Q: The target is an HPr family phosphocarrier protein from the PVC group, with this sequence: MPFVSRDIVVSNKLGLHARPAMQFVDLANQFASNITVRKAAIPAGANPDEQPAEDAVDADGKSVMQMIILAATEGTTLKIEAEGEDAEKAVRELAELFDSKFGEE

The starting minibinder is: SNMTPEEIREKHYQVKAMLKEAEDLIKELLEKVTDPATRKLLRQDAEAVKILKGQFEAAPYDPDNLESLIRILGMALKTLYKIRAQ

Here is the predicted structure of the unmutated complex.
């Protein structure tokens, strides 16, 4: 099965609150692919002991409740992953939704 | 949206009722369900409902906020009732 992964940055000021989470999930549910959204832990700084993104929180991109818990704010980098026959289209359209700021500022 | 003040008021109280219904149902299910995976989902739902309650309180009469919350809470309640039925 095709697997596609793409990094995106949350660029809307209010971040991934209820309205954009619903828009994401509505779009995600139009695709057959399994969709996962990961939030990388943001480093505290240039600390030698700092753990990179391995502590990321995973959310089912078709579950609005899990997307809400993700709590991604403006400036957060997310990784959108899709696996399935329509994975490339799914990631492209979901990334475009982020790039358009969910129609917000 | 283009809601009347009366429609906004009705949806405001609908969201309040749905938040309470979800809270109560999650509490009921956590007292009855023993499956660890299902209990984890119920605890996640409890955390999400807390976040949604905060989002409601931040804009309690905003039509777009209310519409989004009604849809989200509706989906959540449907799943919770499905768990209770099984």
């Amino acid at each position: 099965m095709p697997f596609v992964s793409r990094d995106i940055v949350v660029s809307n000021k209010l971040g991934l609150h209820a309205r954009p989470a619903m828009q994401f999930v509505d779009l995600a549910n139009q695709f057959a692919s399994n969709i996962t959204v990961r939030k990388a832990a943001i480093p505290a700084g240039a600390n030698p002991d700092e753990q990179p993104a391995e502590d990321a929180v995973d959310a089912d991109g078709k579950s609005v409740m899990q997307m809400i818990i993700l709590a991604a704010t403006e400036g957060t980098t997310l990784k959108i992953e899709a696996e399935g026959e329509d994975a490339e289209k799914a990631v492209r359209e979901l990334a475009e939704l982020f790039d358009s700021k969910f129609g917000e500022e | 949206s283009n809601m009347t003040p009366e429609e906004i008021r009705e949806k405001h109280y609908q969201v309040k009722a749905m938040l309470k219904e979800a809270e109560d149902l999650i509490k009921e299910l956590l007292e009855k369900v023993t499956d660890p995976a299902t209990r984890k989902l119920l605890r996640q739902d409890a955390e999400a409902v807390k976040i949604l309650k905060g989002q409601f309180e931040a804009a309690p009469y905003d039509p777009d906020n209310l519409e989004s919350l009604i849809r989200i809470l509706g989906m959540a309640l449907k799943t919770l009732y499905k768990i209770r039925a099984q």

A: All structures and binding effects here are computed, not measured, and may be mistaken.

Q: Binder Leu52, in helix 2, rests against target Met65 and Ile68. Is binding predicted to be better with Leu52Phe?

A: No, worse, so the starting design remains the reference. The mutant has no reliable bound pose, which leaves its contacts unknown. Perhaps a rigid ring fits poorly where leucine sits.

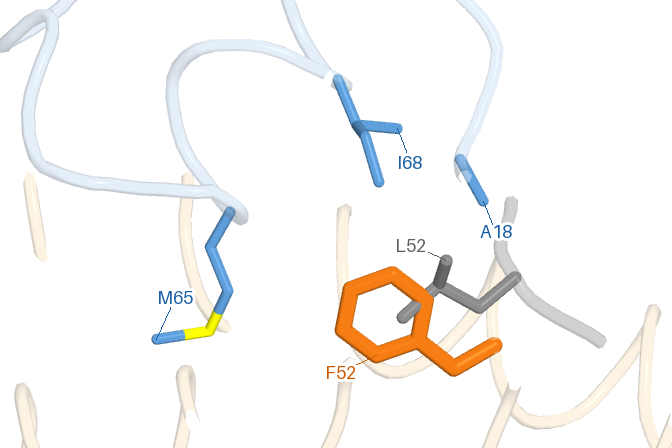
Leu52Phe is shown with the old side chain in gray, the new one in orange, and target Ala18, Met65 and Ile68 in blue. Each close-up shows one of several predicted models, with close polar atoms joined by dashes; the text goes by what most predictions agree on, which may be fewer bonds.

Q: Binder Asn65, in helix 3, makes no lasting contact with the target. What's the verdict on Asn65Leu?

A: Favourable: predicted binding improves greatly, and this mutant becomes the reference. Leucine only grazes target His17 and Ala18, while binder Ala76 loses contact with target Met65. Such light contact hardly explains the gain, so leucine's greater tendency to form a helix may contribute.

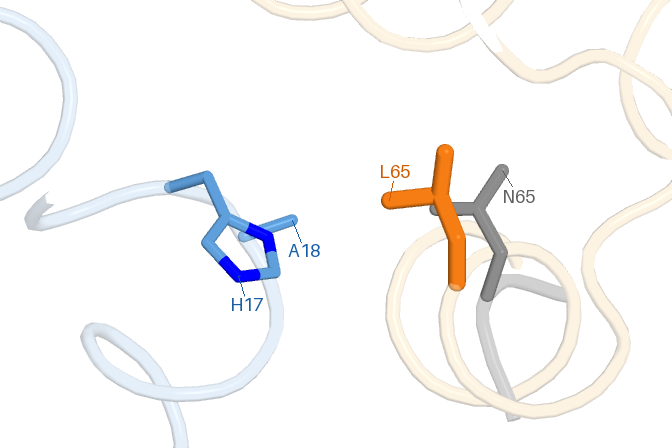
Asn65Leu is shown beside target His17 and Ala18.

Q: Binder Ile51, in helix 2, lies against target Ile68. Which direction does affinity move with Ile51Trp?

A: Sharply downward in the prediction, so isoleucine stays. No dependable pose emerges. Tryptophan is probably too bulky for this closely fitted hydrophobic contact.

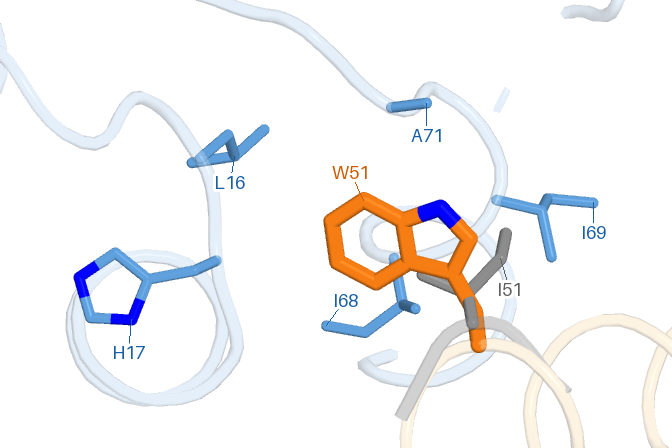
Ile51Trp is shown with target Leu16, His17, Ile68, Ile69 and Ala71.

Q: Binder Leu80, in helix 3, has no stable target contact. What's your best estimate: does Leu80Ala strengthen, weaken or preserve binding?

A: It weakens it, by this estimate, and is dropped. Alanine makes no stable contact either, so the interface offers no explanation. Leucine may help support the binder's own fold.

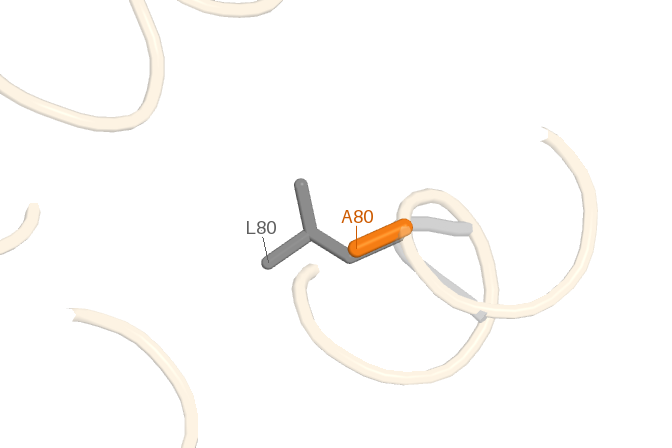
Leu80Ala is shown with no target residue near enough to draw.

Q: Binder Arg71, in helix 3, leans on target Met22 and forms a salt bridge with target Asp26. How would Arg71Met change the interaction?

A: It is predicted to weaken it greatly, so arginine stays. Methionine just brushes Met22 and cannot pair with the negative Asp26. Losing that charge pair is the likely cause, and binder Ala76 regaining target Met65 doesn't compensate.

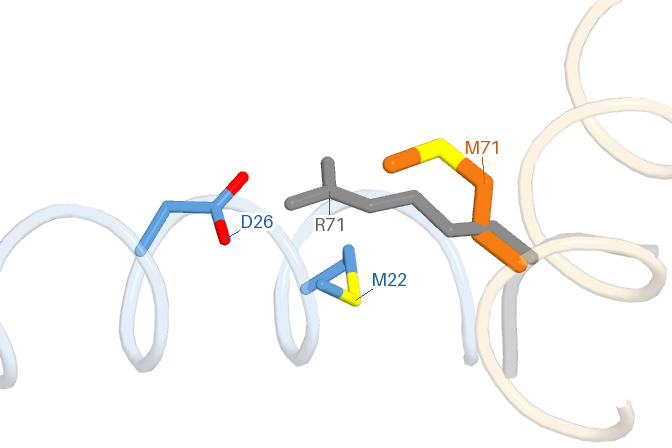
Arg71Met is shown with target Met22 and Asp26.

Q: Binder Gln44, in helix 2, touches target Gln66 and Ile69. Does the binder do better with Gln44Val?

A: No, predicted binding is worse, and the reference stands. Valine sits against target Met65 and Ile69 but loses Gln66. Despite those hydrophobic neighbours, the position may prefer a polar side chain.

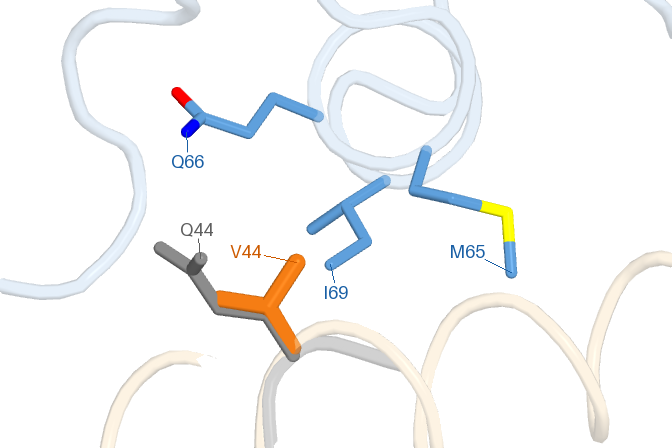
Gln44Val is shown with target Met65, Gln66 and Ile69.

Q: In the current reference, binder Leu52 contacts target Ile68. What's the verdict on Leu52Lys?

A: Unfavourable, with much weaker predicted binding, so leucine is kept. The mutant cannot be placed on the target with confidence. Burying a charge against hydrophobic residues would be costly, and together with the phenylalanine result, this suggests that both shape and chemistry matter here.

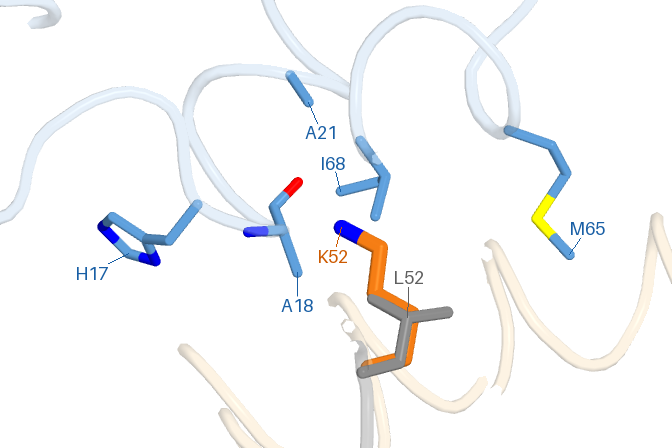
Leu52Lys is laid onto the earlier design's pose, with target His17, Ala18, Ala21, Met65 and Ile68.

Q: Binder Val49, in helix 2, only skims target Met65. Which way does affinity move with Val49Ala?

A: Steeply downward, as modelled, so valine stays. Alanine still skims Met65, and binder Ala76 regains contact with that residue, so the contacts don't account for the loss. Valine may fill space between the binder's helices and hold the binding face in shape.

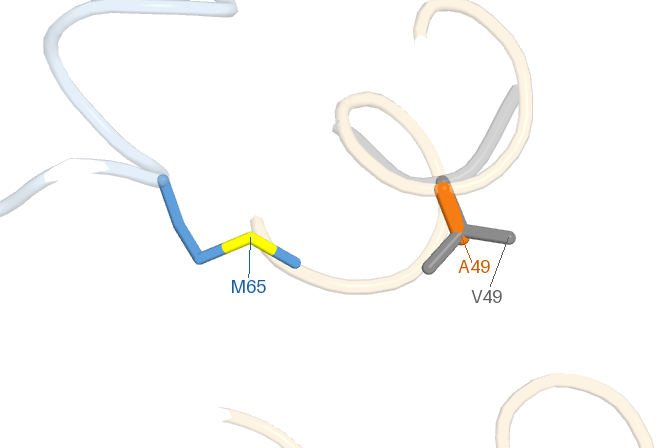
Val49Ala is shown beside target Met65.

Q: Binder Asp45, in helix 2, sits against target Met65. Would you estimate that Asp45Tyr strengthens, weakens or preserves binding?

A: It strengthens it, by this estimate, and joins Asn65Leu in the new reference. Tyrosine also lies against target Met65, and binder Ala76 contacts that methionine again. An uncharged ring probably suits the nonpolar methionine better than a carboxylate does. The Ala76 contact is a doubtful explanation, since it also appears in poorer mutants.

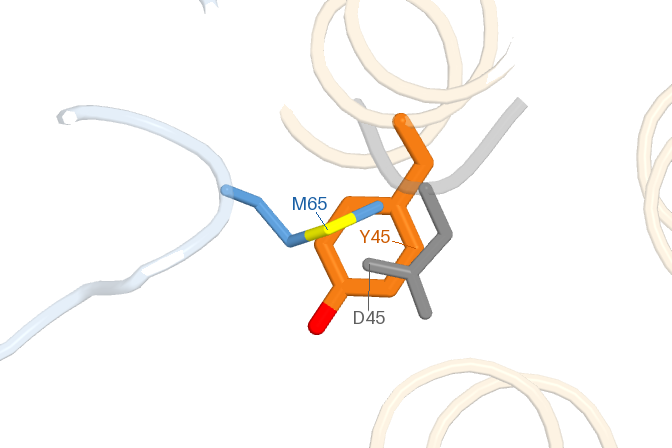
Asp45Tyr is shown beside target Met65.

Q: Binder Gln44 now touches only target Ile69. How would Gln44Thr change the interaction?

A: It likely wouldn't change it, according to the prediction, and glutamine stays. Threonine keeps the Ile69 contact. It resembles valine in shape but carries a hydroxyl, which supports a preference for polarity, though valine is judged against an earlier reference.

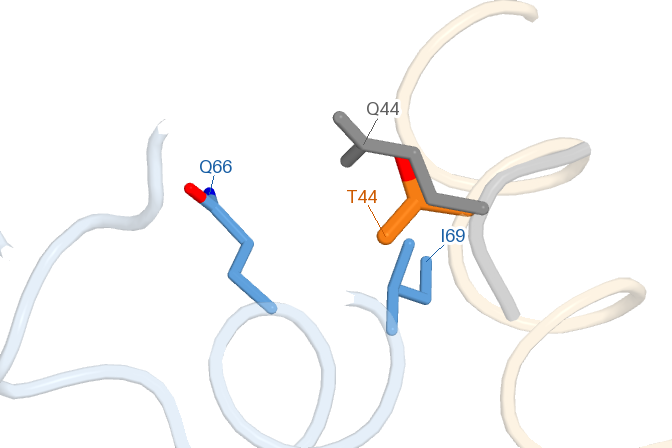
Gln44Thr is shown with target Gln66 and Ile69.

Q: Binder Tyr45 rests on target Met65. Is binding better with Tyr45Val?

A: No, it is predicted to be about the same, so tyrosine is retained. Valine has no persistent target contact, but binder Ile72 gains target Met65 and binder Met75 gains target Val64. Those contacts may compensate, or the earlier gain may owe more to removing aspartate than to adding a ring.

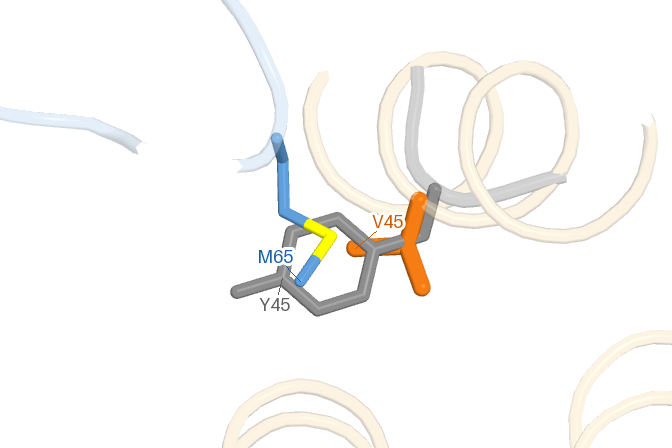
Tyr45Val is shown beside target Met65.

Q: Binder Met75, in helix 3, lies against target Met22. What's the verdict on Met75Gly?

A: Neutral. Predicted binding is essentially unchanged, and the reference keeps methionine. Glycine gives up the contact, which seems dispensable, perhaps because binder Arg71 and Ile72 also cover Met22.

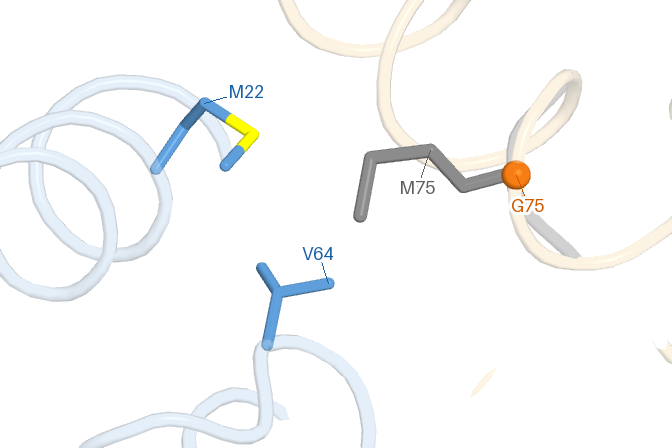
Met75Gly is shown with target Met22 and Val64.

Q: Binder Ile51 still meets target Ile68. Where does affinity go with Ile51Leu?

A: Computed affinity stays about level, and isoleucine remains. Leucine makes the same Ile68 contact. Given the tryptophan result, moderate size seems to matter more than exactly where the side chain branches.

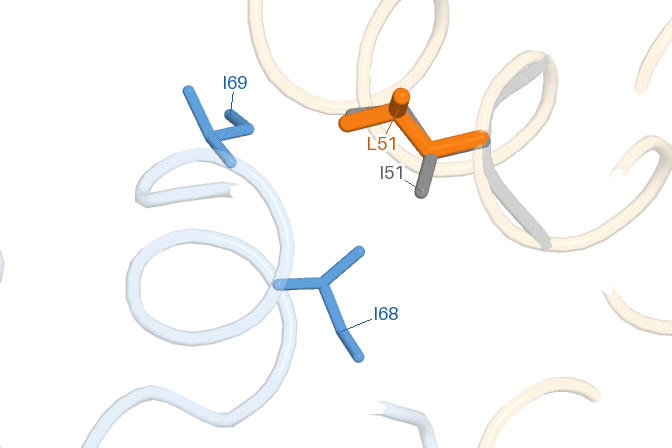
Ile51Leu is shown with target Ile68 and Ile69.

Q: Binder Glu47, in helix 2, touches target Ile69. By your estimate, does Glu47Ile strengthen, weaken or preserve binding?

A: It preserves it, by this estimate, and isn't carried forward. Isoleucine also touches Ile69. The contact probably needs only side-chain carbons, which both residues supply, and not glutamate's charge.

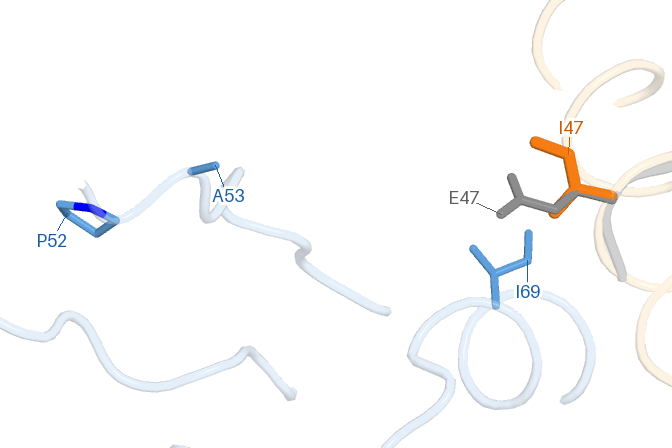
Glu47Ile is shown with target Pro52, Ala53 and Ile69.

Q: Binder Leu65 lightly brushes target His17 and Ala18. How would Leu65Glu change the interaction?

A: Its predicted strength would hardly move, so leucine stays. Glutamate lies against both residues and forms hydrogen bonds to His17 and the backbone of target Arg19. Binder Asp64 also gains contact with Arg19, while binder Ala48 loses target Ile68. That loss and the cost of stripping water from a charge may offset the new bonds. Glutamate and leucine both favour helices more than asparagine does, which could explain why either serves.

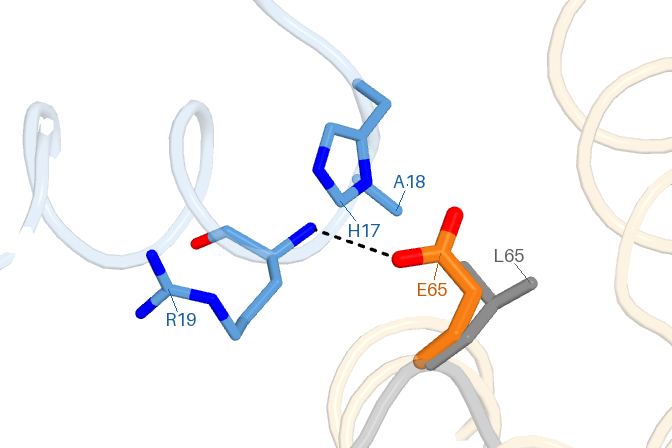
Leu65Glu is shown with target His17, Ala18 and Arg19.

Q: Binder Gln44 sits against target Ile69. Does the binder bind better with Gln44Arg?

A: No, worse in the prediction, so glutamine is kept. Arginine only grazes target Asp58 and Ile69. Binder Glu47 loses target Ile69, and binder Ala48 loses target Ile68. The long, charged side chain may disturb neighbouring packing, so polarity alone seems insufficient here.

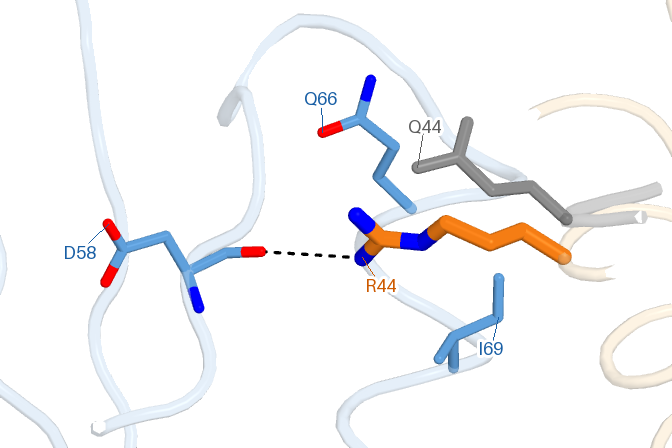
Gln44Arg is shown with target Asp58, Gln66 and Ile69.

Q: Which design comes out best overall?

A: The one carrying Asp45Tyr and Asn65Leu. It is predicted to bind far better than the start, and its interface is modelled with confidence. Its sequence is: SNMTPEEIREKHYQVKAMLKEAEDLIKELLEKVTDPATRKLLRQYAEAVKILKGQFEAAPYDPDLLESLIRILGMALKTLYKIRAQ

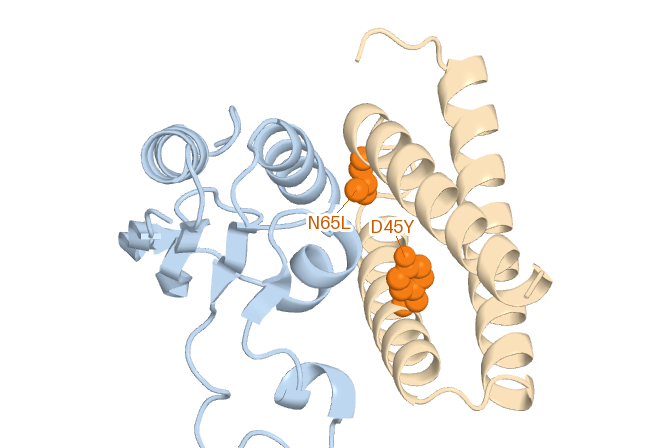
The final complex shows the target in pale blue and the binder in pale orange, with binder Tyr45 and Leu65 as orange spheres.

Q: What does this target want from a binder?

A: The predictions favour a closely fitted nonpolar face over target Met65, Ile68 and Ile69, centred on binder Ala48, Ile51 and Leu52. Binder position 51 takes isoleucine or leucine, while 52 does best with leucine among the residues tried. Nearby, 45 prefers tyrosine or valine to aspartate, and 44 suits uncharged, polar glutamine or threonine.

On helix 3, they favour binder Arg71 paired with target Asp26, and leucine or glutamate at binder position 65, beside target His17 and Ala18. Binder Gln55, Ser68, Leu69 and Ile72 also gather around target Ala18, with Gln55 hydrogen bonding to its backbone, though no mutant tests them or Ala48. Binder positions 47 and 75 each tolerate a very different residue.

In the binder, the predictions argue against bulky rings at 51 or 52, lysine at 52, valine or arginine at 44, and giving up the salt bridge at 71. They also disfavour trimming Val49 or Leu80 to alanine, even though these residues have little or no contact with the target.